The target is a LisH domain-containing protein from a Chloroflexota bacterium.

Target sequence: MEDPHAQLEMAFIAEYLRSQGYSYEKLHELPEDEVTRLMKEASLYASTKLMEMEARAHFVEEIHSAGKPGG

Starting binder sequence: DGKTIKELVKEALEIIEKIKKLAKKYKDAMILYILLDIQFDSLIKSLKRAAKIKSPEEAKKELEQIVKVYRRKYETGQLMAKEVEEARKAAQ

All structures and binding effects described here are inferred by computation, and none has been observed in an experiment.

The first round makes four swaps in the binder's third helix, K68R, L79F, M80V and E83R, and ranks far worse than the start. The original Lys68 forms a salt bridge with the target's Glu54, while Leu79, Met80 and Glu83 gather around the target's Met10. Reshaping three of its neighbours at once may spoil the fit, but the variant cannot be placed reliably on the target, so its contacts are unknown.

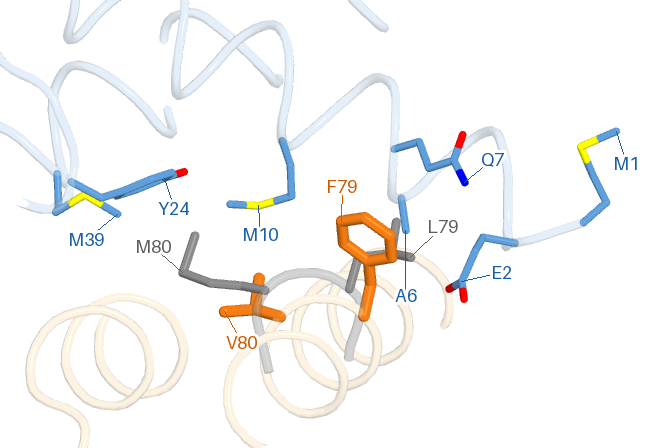
L79F and M80V near the target's Ala6, Gln7, Met10 and Tyr24, with old side chains in gray, new ones in orange and target residues in blue. The close-ups each come from a single predicted structure, whose polar contacts are dashed; the discussion ignores those that don't recur across predictions.

Next come K73I and E75K, which the calculation strongly disfavors. The binder's Lys73 makes a salt bridge to the target's Glu9 and a hydrogen bond to Ser47, and an isoleucine side chain can make neither. Lysine at 75 would remove a like-charge pairing with the target's Asp3, but with no dependable model of this complex, any benefit stays hidden.

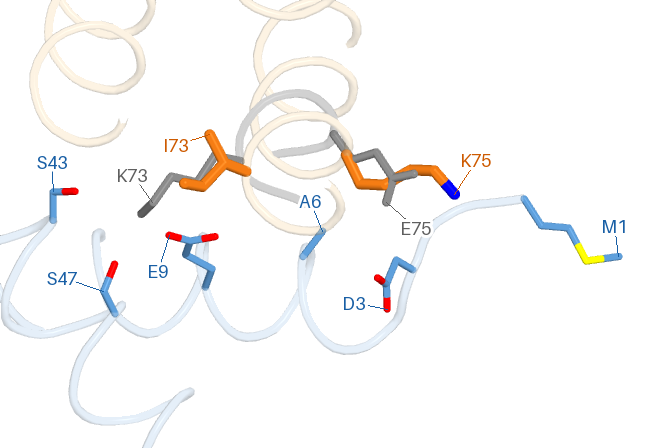
E75K and K73I with the target's Asp3, Glu9 and Ser47.

With I31N and E83K, the design comes out far behind in the prediction. Ile31, in the binder's second helix, nestles among the target's Tyr24, Leu27 and Met39, and Glu83 rests on the target's Met10. Polar asparagine seems a poor match for that greasy patch, though the variant's placement is too uncertain to show it.

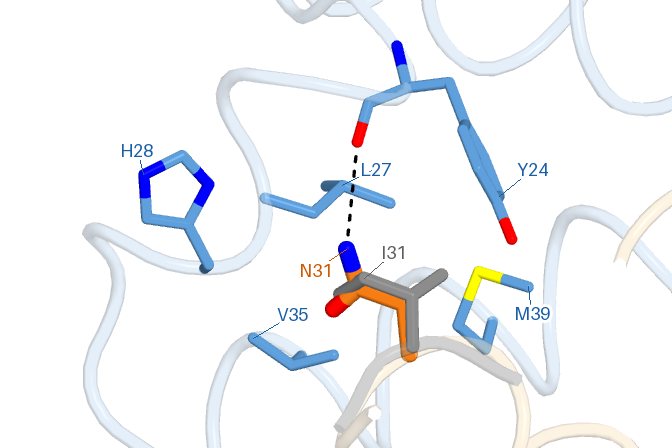
I31N with the target's Tyr24, Leu27 and Met39.

R72D paired with E83T is far inferior by the score, and again no trustworthy complex emerges. The binder's Arg72 lies along the target's His5, Ala6 and Leu50 and forms salt bridges with Glu9 and Glu54. Aspartate would bring a short, negative side chain to those two acids, a plausible cost, while threonine shortens the residue touching the target's Met10.

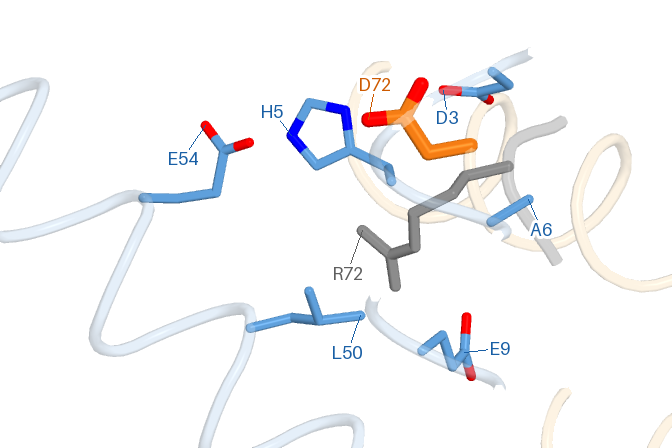
R72D with the target's His5, Glu9, Leu50 and Glu54.

The following round tries L35Y and E75Q, and it ranks better. In the second helix, Leu35 touches only the target's Met39, whereas the larger Tyr35 also reaches Ile13. Gln75 lies against the target's Asp3 without glutamate's repelling charge. The binder's Gln39 gains a hydrogen bond to the target's Ser43, although its Met30 and Met80 slip away from Val35 and Tyr24, respectively. Either swap could be helping, and both are carried forward in the best design so far.

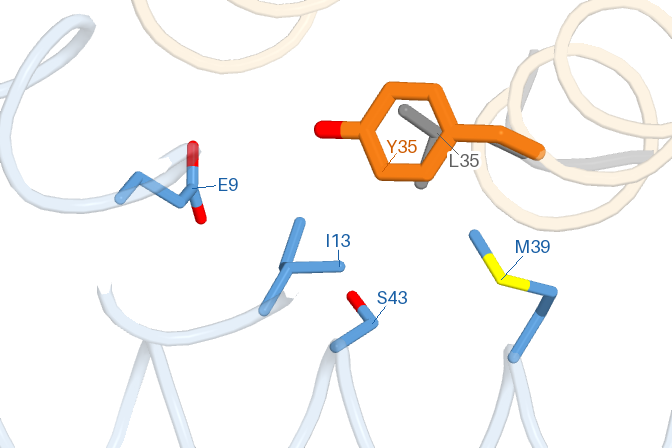
L35Y with the target's Ile13, Met39 and Ser43.

Adding I34E and I38K puts the design far behind in the prediction. These isoleucines sit one turn apart on the second helix, Ile34 covering the target's Val35, Thr36 and Met39, and Ile38 covering Met39 and Lys40. The variant has no reliable placement, but charges probably suit this largely nonpolar surface badly, and Lys38 would approach another lysine.

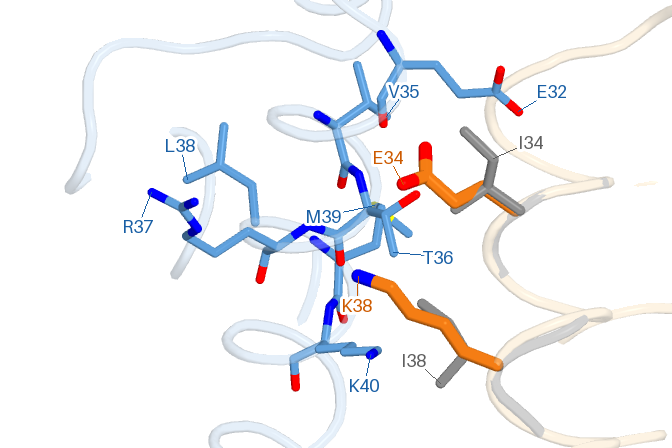
I38K and I34E, laid onto the earlier design's pose, with the target's Val35, Thr36, Met39 and Lys40.

The calculation also heavily disfavors Y35R with K82R, and leaves the binding arrangement unresolved. Arginine at 82 could in principle keep lysine's salt bridge to the target's Glu2. Position 35 is the likelier problem, since a charged group replaces a ring resting on the target's hydrophobic Ile13 and Met39.

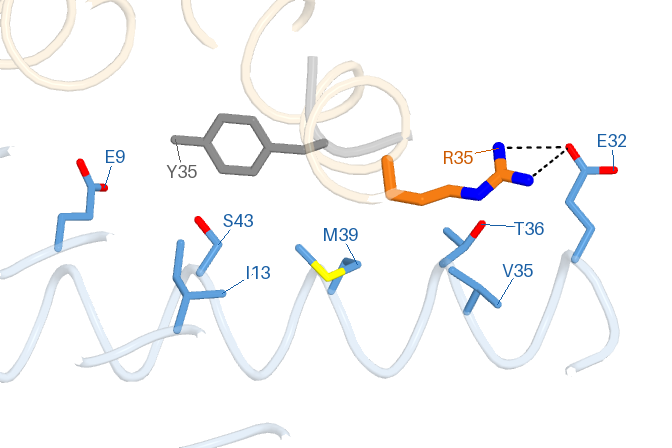
Y35R with the target's Ile13 and Met39.

A round of Q39E, A59L, Q75E and K89R ranks about the same as the best design so far and is not kept. The binder's Glu39 preserves the hydrogen bond to the target's Ser43, and positions 59 and 89 make no lasting target contact before or after. Glu75 brings back the like charge beside the target's Asp3 with no evident penalty. This hints that Tyr35 mattered more in the earlier gain, although the other swaps could mask a cost.

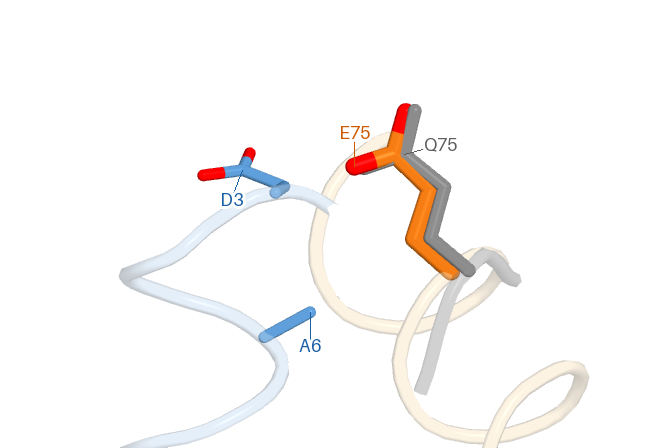
Q75E with the target's Asp3 and Ala6.

I31S together with Y35L ranks far worse. The binder's Ile31 spans the target's Tyr24, Leu27, His28 and Met39, but little serine reaches only Tyr24. Leu35 still touches the target's Ile13 and Met39, so those contacts do not require tyrosine, though the Gln39 hydrogen bond to the target's Ser43 disappears. The underfilled site at 31 is the most visible loss.

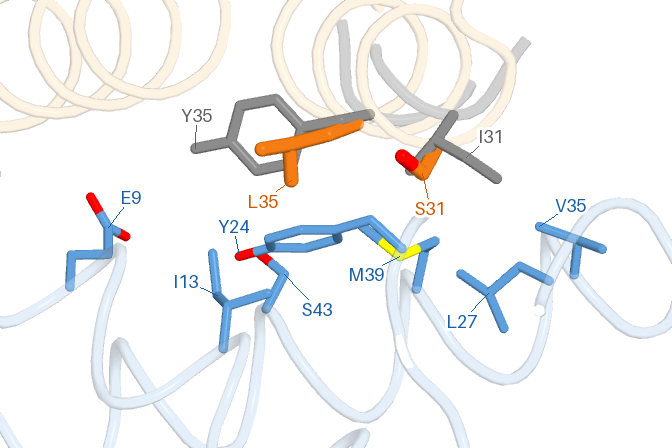
I31S and Y35L with the target's Ile13, Tyr24, Leu27 and Met39.

The pair I38L and R72E is inferior by the score. Leu38 keeps isoleucine's contacts with the target's Met39 and Lys40. Glu72 hydrogen-bonds to the target's His5 but gives up arginine's contacts with Ala6 and Leu50 and its salt bridge to Glu9. Reversing the charge beside an acidic part of the target is the more probable cause.

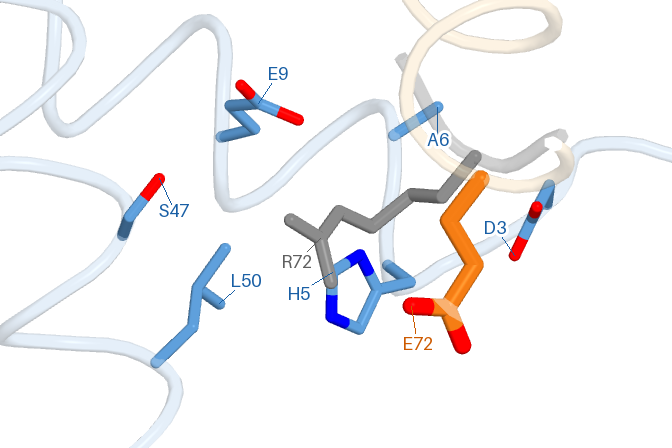
R72E with the target's His5, Ala6, Glu9 and Leu50.

When I31F and L79Q go in together, the design comes out behind in the prediction. Phenylalanine is hydrophobic, yet of Ile31's four target partners it retains only Tyr24, suggesting that shape matters here too. Gln79 hydrogen-bonds to the target's Glu2 and stays on Met10, but loses leucine's contacts with Ala6 and Gln7. The binder's Arg72 also shifts, leaving the target's Ala6, Glu9 and Leu50 for Glu54.

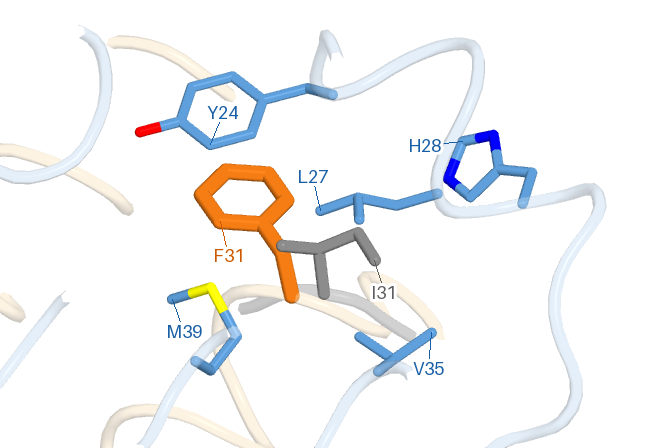
I31F with the target's Tyr24, Leu27, His28 and Met39.

K68R and K73Y form the next round, which is strongly disfavored by the calculation. Arg68 makes a salt bridge with the target's Glu54, which Lys68 only grazes in the best design so far. Tyr73 leans on the target's Glu9 and Ser47 but loses lysine's salt bridge and hydrogen bond to them. Mere contact seems a poor substitute for those polar bonds.

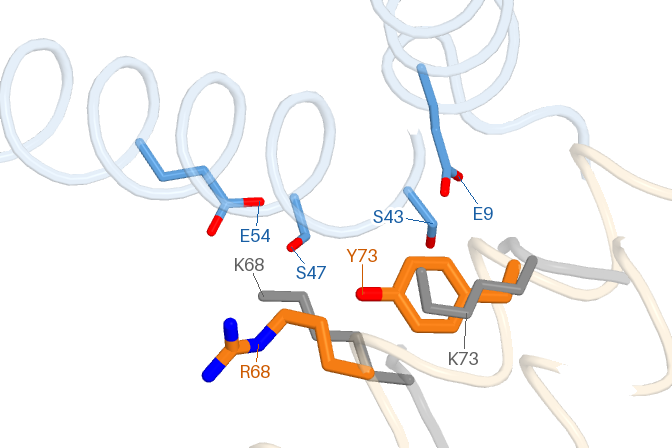
K73Y and K68R with the target's Glu9, Ser47 and Glu54.

With T76V and E83M, both in the third helix, the design is superior by the score. Valine is nearly threonine's shape, with a methyl in place of the hydroxyl. It gives up a hydrogen bond to the target's Glu9, still touches Glu9 and Met10, and adds Ala6. Met83 reaches beyond the target's Met10 to Tyr24, and the binder's Arg72 gains a salt bridge with Glu54. A more hydrophobic cover for the target's Met10 may explain the improvement, and the two swaps join the best design so far.

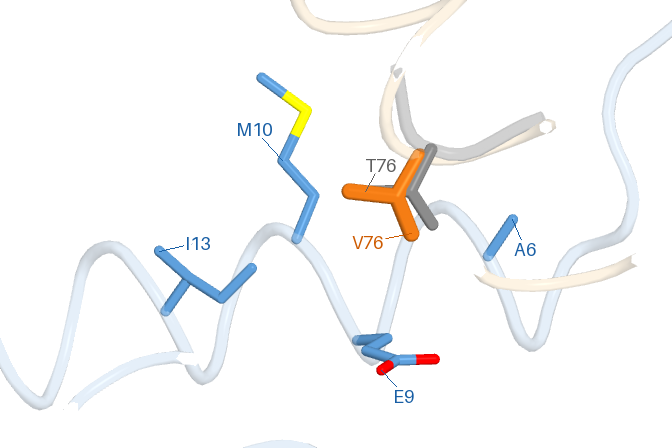
T76V with the target's Ala6, Glu9 and Met10.

R72N combined with M83F ranks far worse. Asn72 hydrogen-bonds to the target's Glu9 and the backbone of Ala6, but lacks arginine's reach to Leu50 and salt bridge to Glu54. Phe83 holds neither of methionine's partners, the target's Met10 and Tyr24, and the binder's Val76 also leaves Met10. Both swaps shed contacts, so both may contribute.

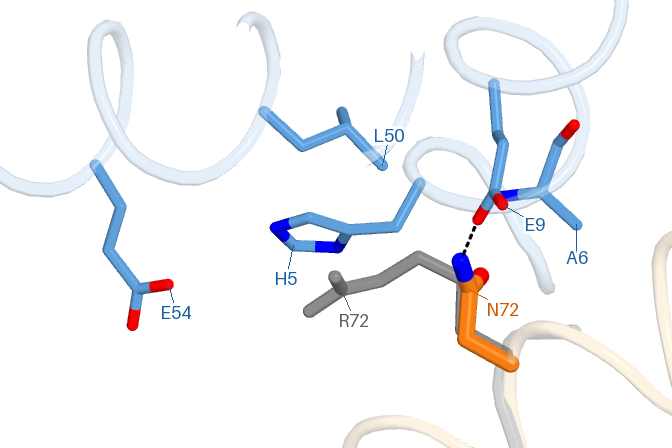
R72N with the target's Ala6, Glu9, Leu50 and Glu54.

The swaps V76F and L79P come out far behind in the prediction, with no credible docked structure. Val76 and Leu79 both lie against the target's Ala6 and Met10. Phenylalanine may be too bulky for valine's place, and proline, lacking a backbone amide hydrogen, tends to break the helix that presents these residues.

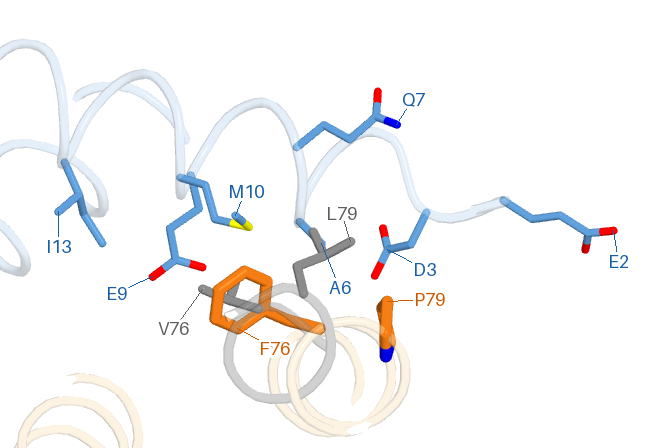
V76F and L79P with the target's Ala6, Gln7, Glu9 and Met10.

A variant carrying I34F and Q75L is far inferior by the score. Phe34 keeps the target's Glu32 and Val35 but loses Thr36 and Met39, and the binder's Ile31 pulls away from the target's His28. Leu75 settles against the target's Asp3 and Ala6, which glutamine only brushes. The likelier trouble is a ring that fits the second helix's contact surface less well than isoleucine.

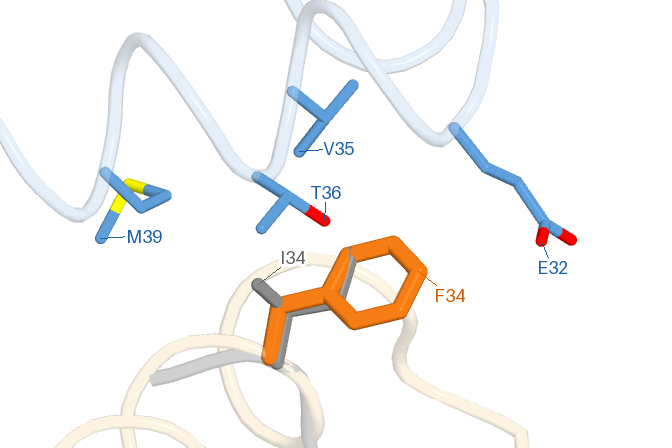
I34F with the target's Glu32, Val35, Thr36 and Met39.

The calculation sharply disfavors the combination of I31E, K68V, K82E and M83F. Glu31 puts a charge beside the target's Tyr24 and Leu27 and loses His28 and Met39. Val68 and Glu82 forfeit the lysines' salt bridges to the target's Glu54 and Glu2, respectively, and Phe83 touches Tyr24 but not Met10. With losses at every edited position, no single swap can be blamed.

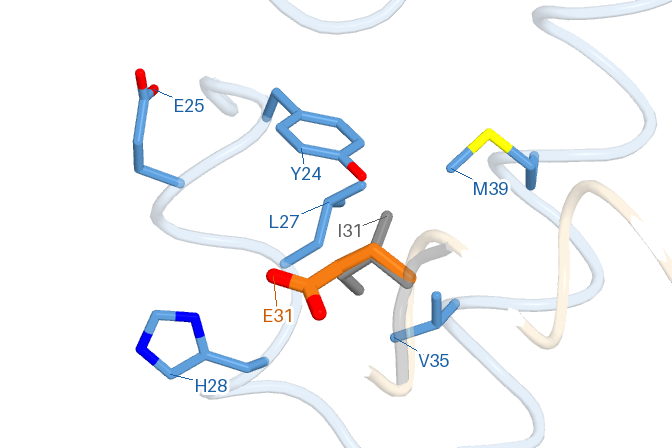
I31E with the target's Tyr24, Leu27, His28 and Met39.

I38S with K73R also ranks far worse. Arg73 reproduces lysine's salt bridge to the target's Glu9 and hydrogen bond to Ser47, so its contacts reveal no fault. Ser38 still touches the target's Lys40 but no longer covers Met39, which points to lost hydrophobic bulk as the more likely cause.

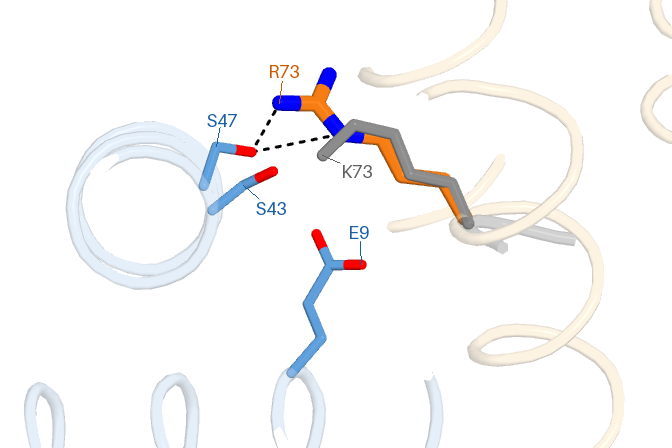
K73R with the target's Glu9 and Ser47.

A round of G2N, V9I, F40Y and Q75W comes out ahead in the prediction. The binder's positions 2, 9 and 40 have no persistent target contact in either form. Where Gln75 only skims the target's Asp3 and Ala6, Trp75 lays its broad ring against Met1, Glu2 and Asp3 and hydrogen-bonds to the backbone of Met1, while the binder's Leu79 lets go of Glu2. This hold on the target's N-terminus is the clearest explanation, though the other swaps could act through the binder's own fold. All four are kept.

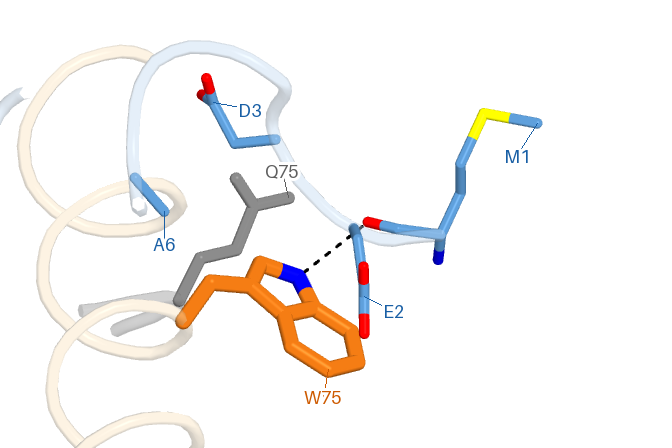
Q75W with the target's Met1, Glu2 and Asp3.

That variant is the best design overall. It carries G2N, V9I, L35Y, F40Y, E75W, T76V and E83M, ranks far better than the start, and has a confidently predicted interface.

Final binder sequence: DNKTIKELIKEALEIIEKIKKLAKKYKDAMILYIYLDIQYDSLIKSLKRAAKIKSPEEAKKELEQIVKVYRRKYWVGQLMAKMVEEARKAAQ

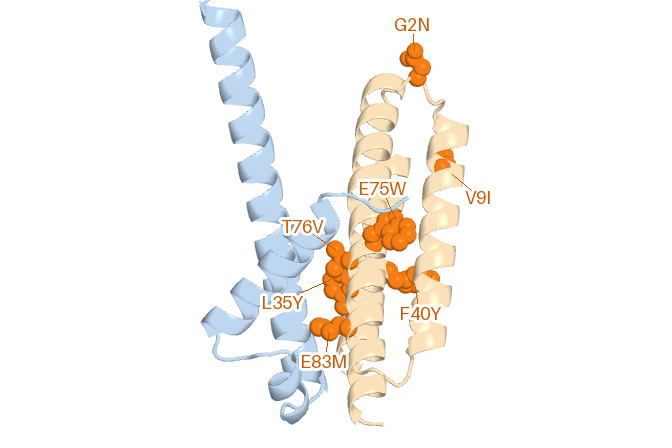
The whole final complex, with the target in pale blue, the binder in pale orange and side chains that differ from the start as orange spheres.

Against this target, the predictions favor a binder that covers two methionines with well-fitted hydrophobic side chains. On the second helix, Ile31, Ile34, Tyr35 and Ile38 surround the target's Met39, with Ile31 extending to Tyr24 and Leu27. On the third, Val76, Leu79, Met80 and Met83 enclose the target's Met10. Beside these patches, the calculation prefers long, positive side chains at 72 and 73, facing the target's Glu9, with Lys73 also bonding to Ser47 and Lys68 pairing with Glu54. At 75 it appears to welcome tryptophan, which reaches the target's N-terminus.

Because swaps were always made in groups, the cautions are inferences too. The predictions argue against small or charged residues at 31, 34 and 38, arginine at 35, acidic or short residues at 72, loss of the positive charge at 73, and proline at 79. Extra bulk is no general remedy either, since every variant with phenylalanine at 31, 34, 76, 79 or 83 ranks worse. Hydrophobic side chains are favored where their shape preserves the neighbouring contacts.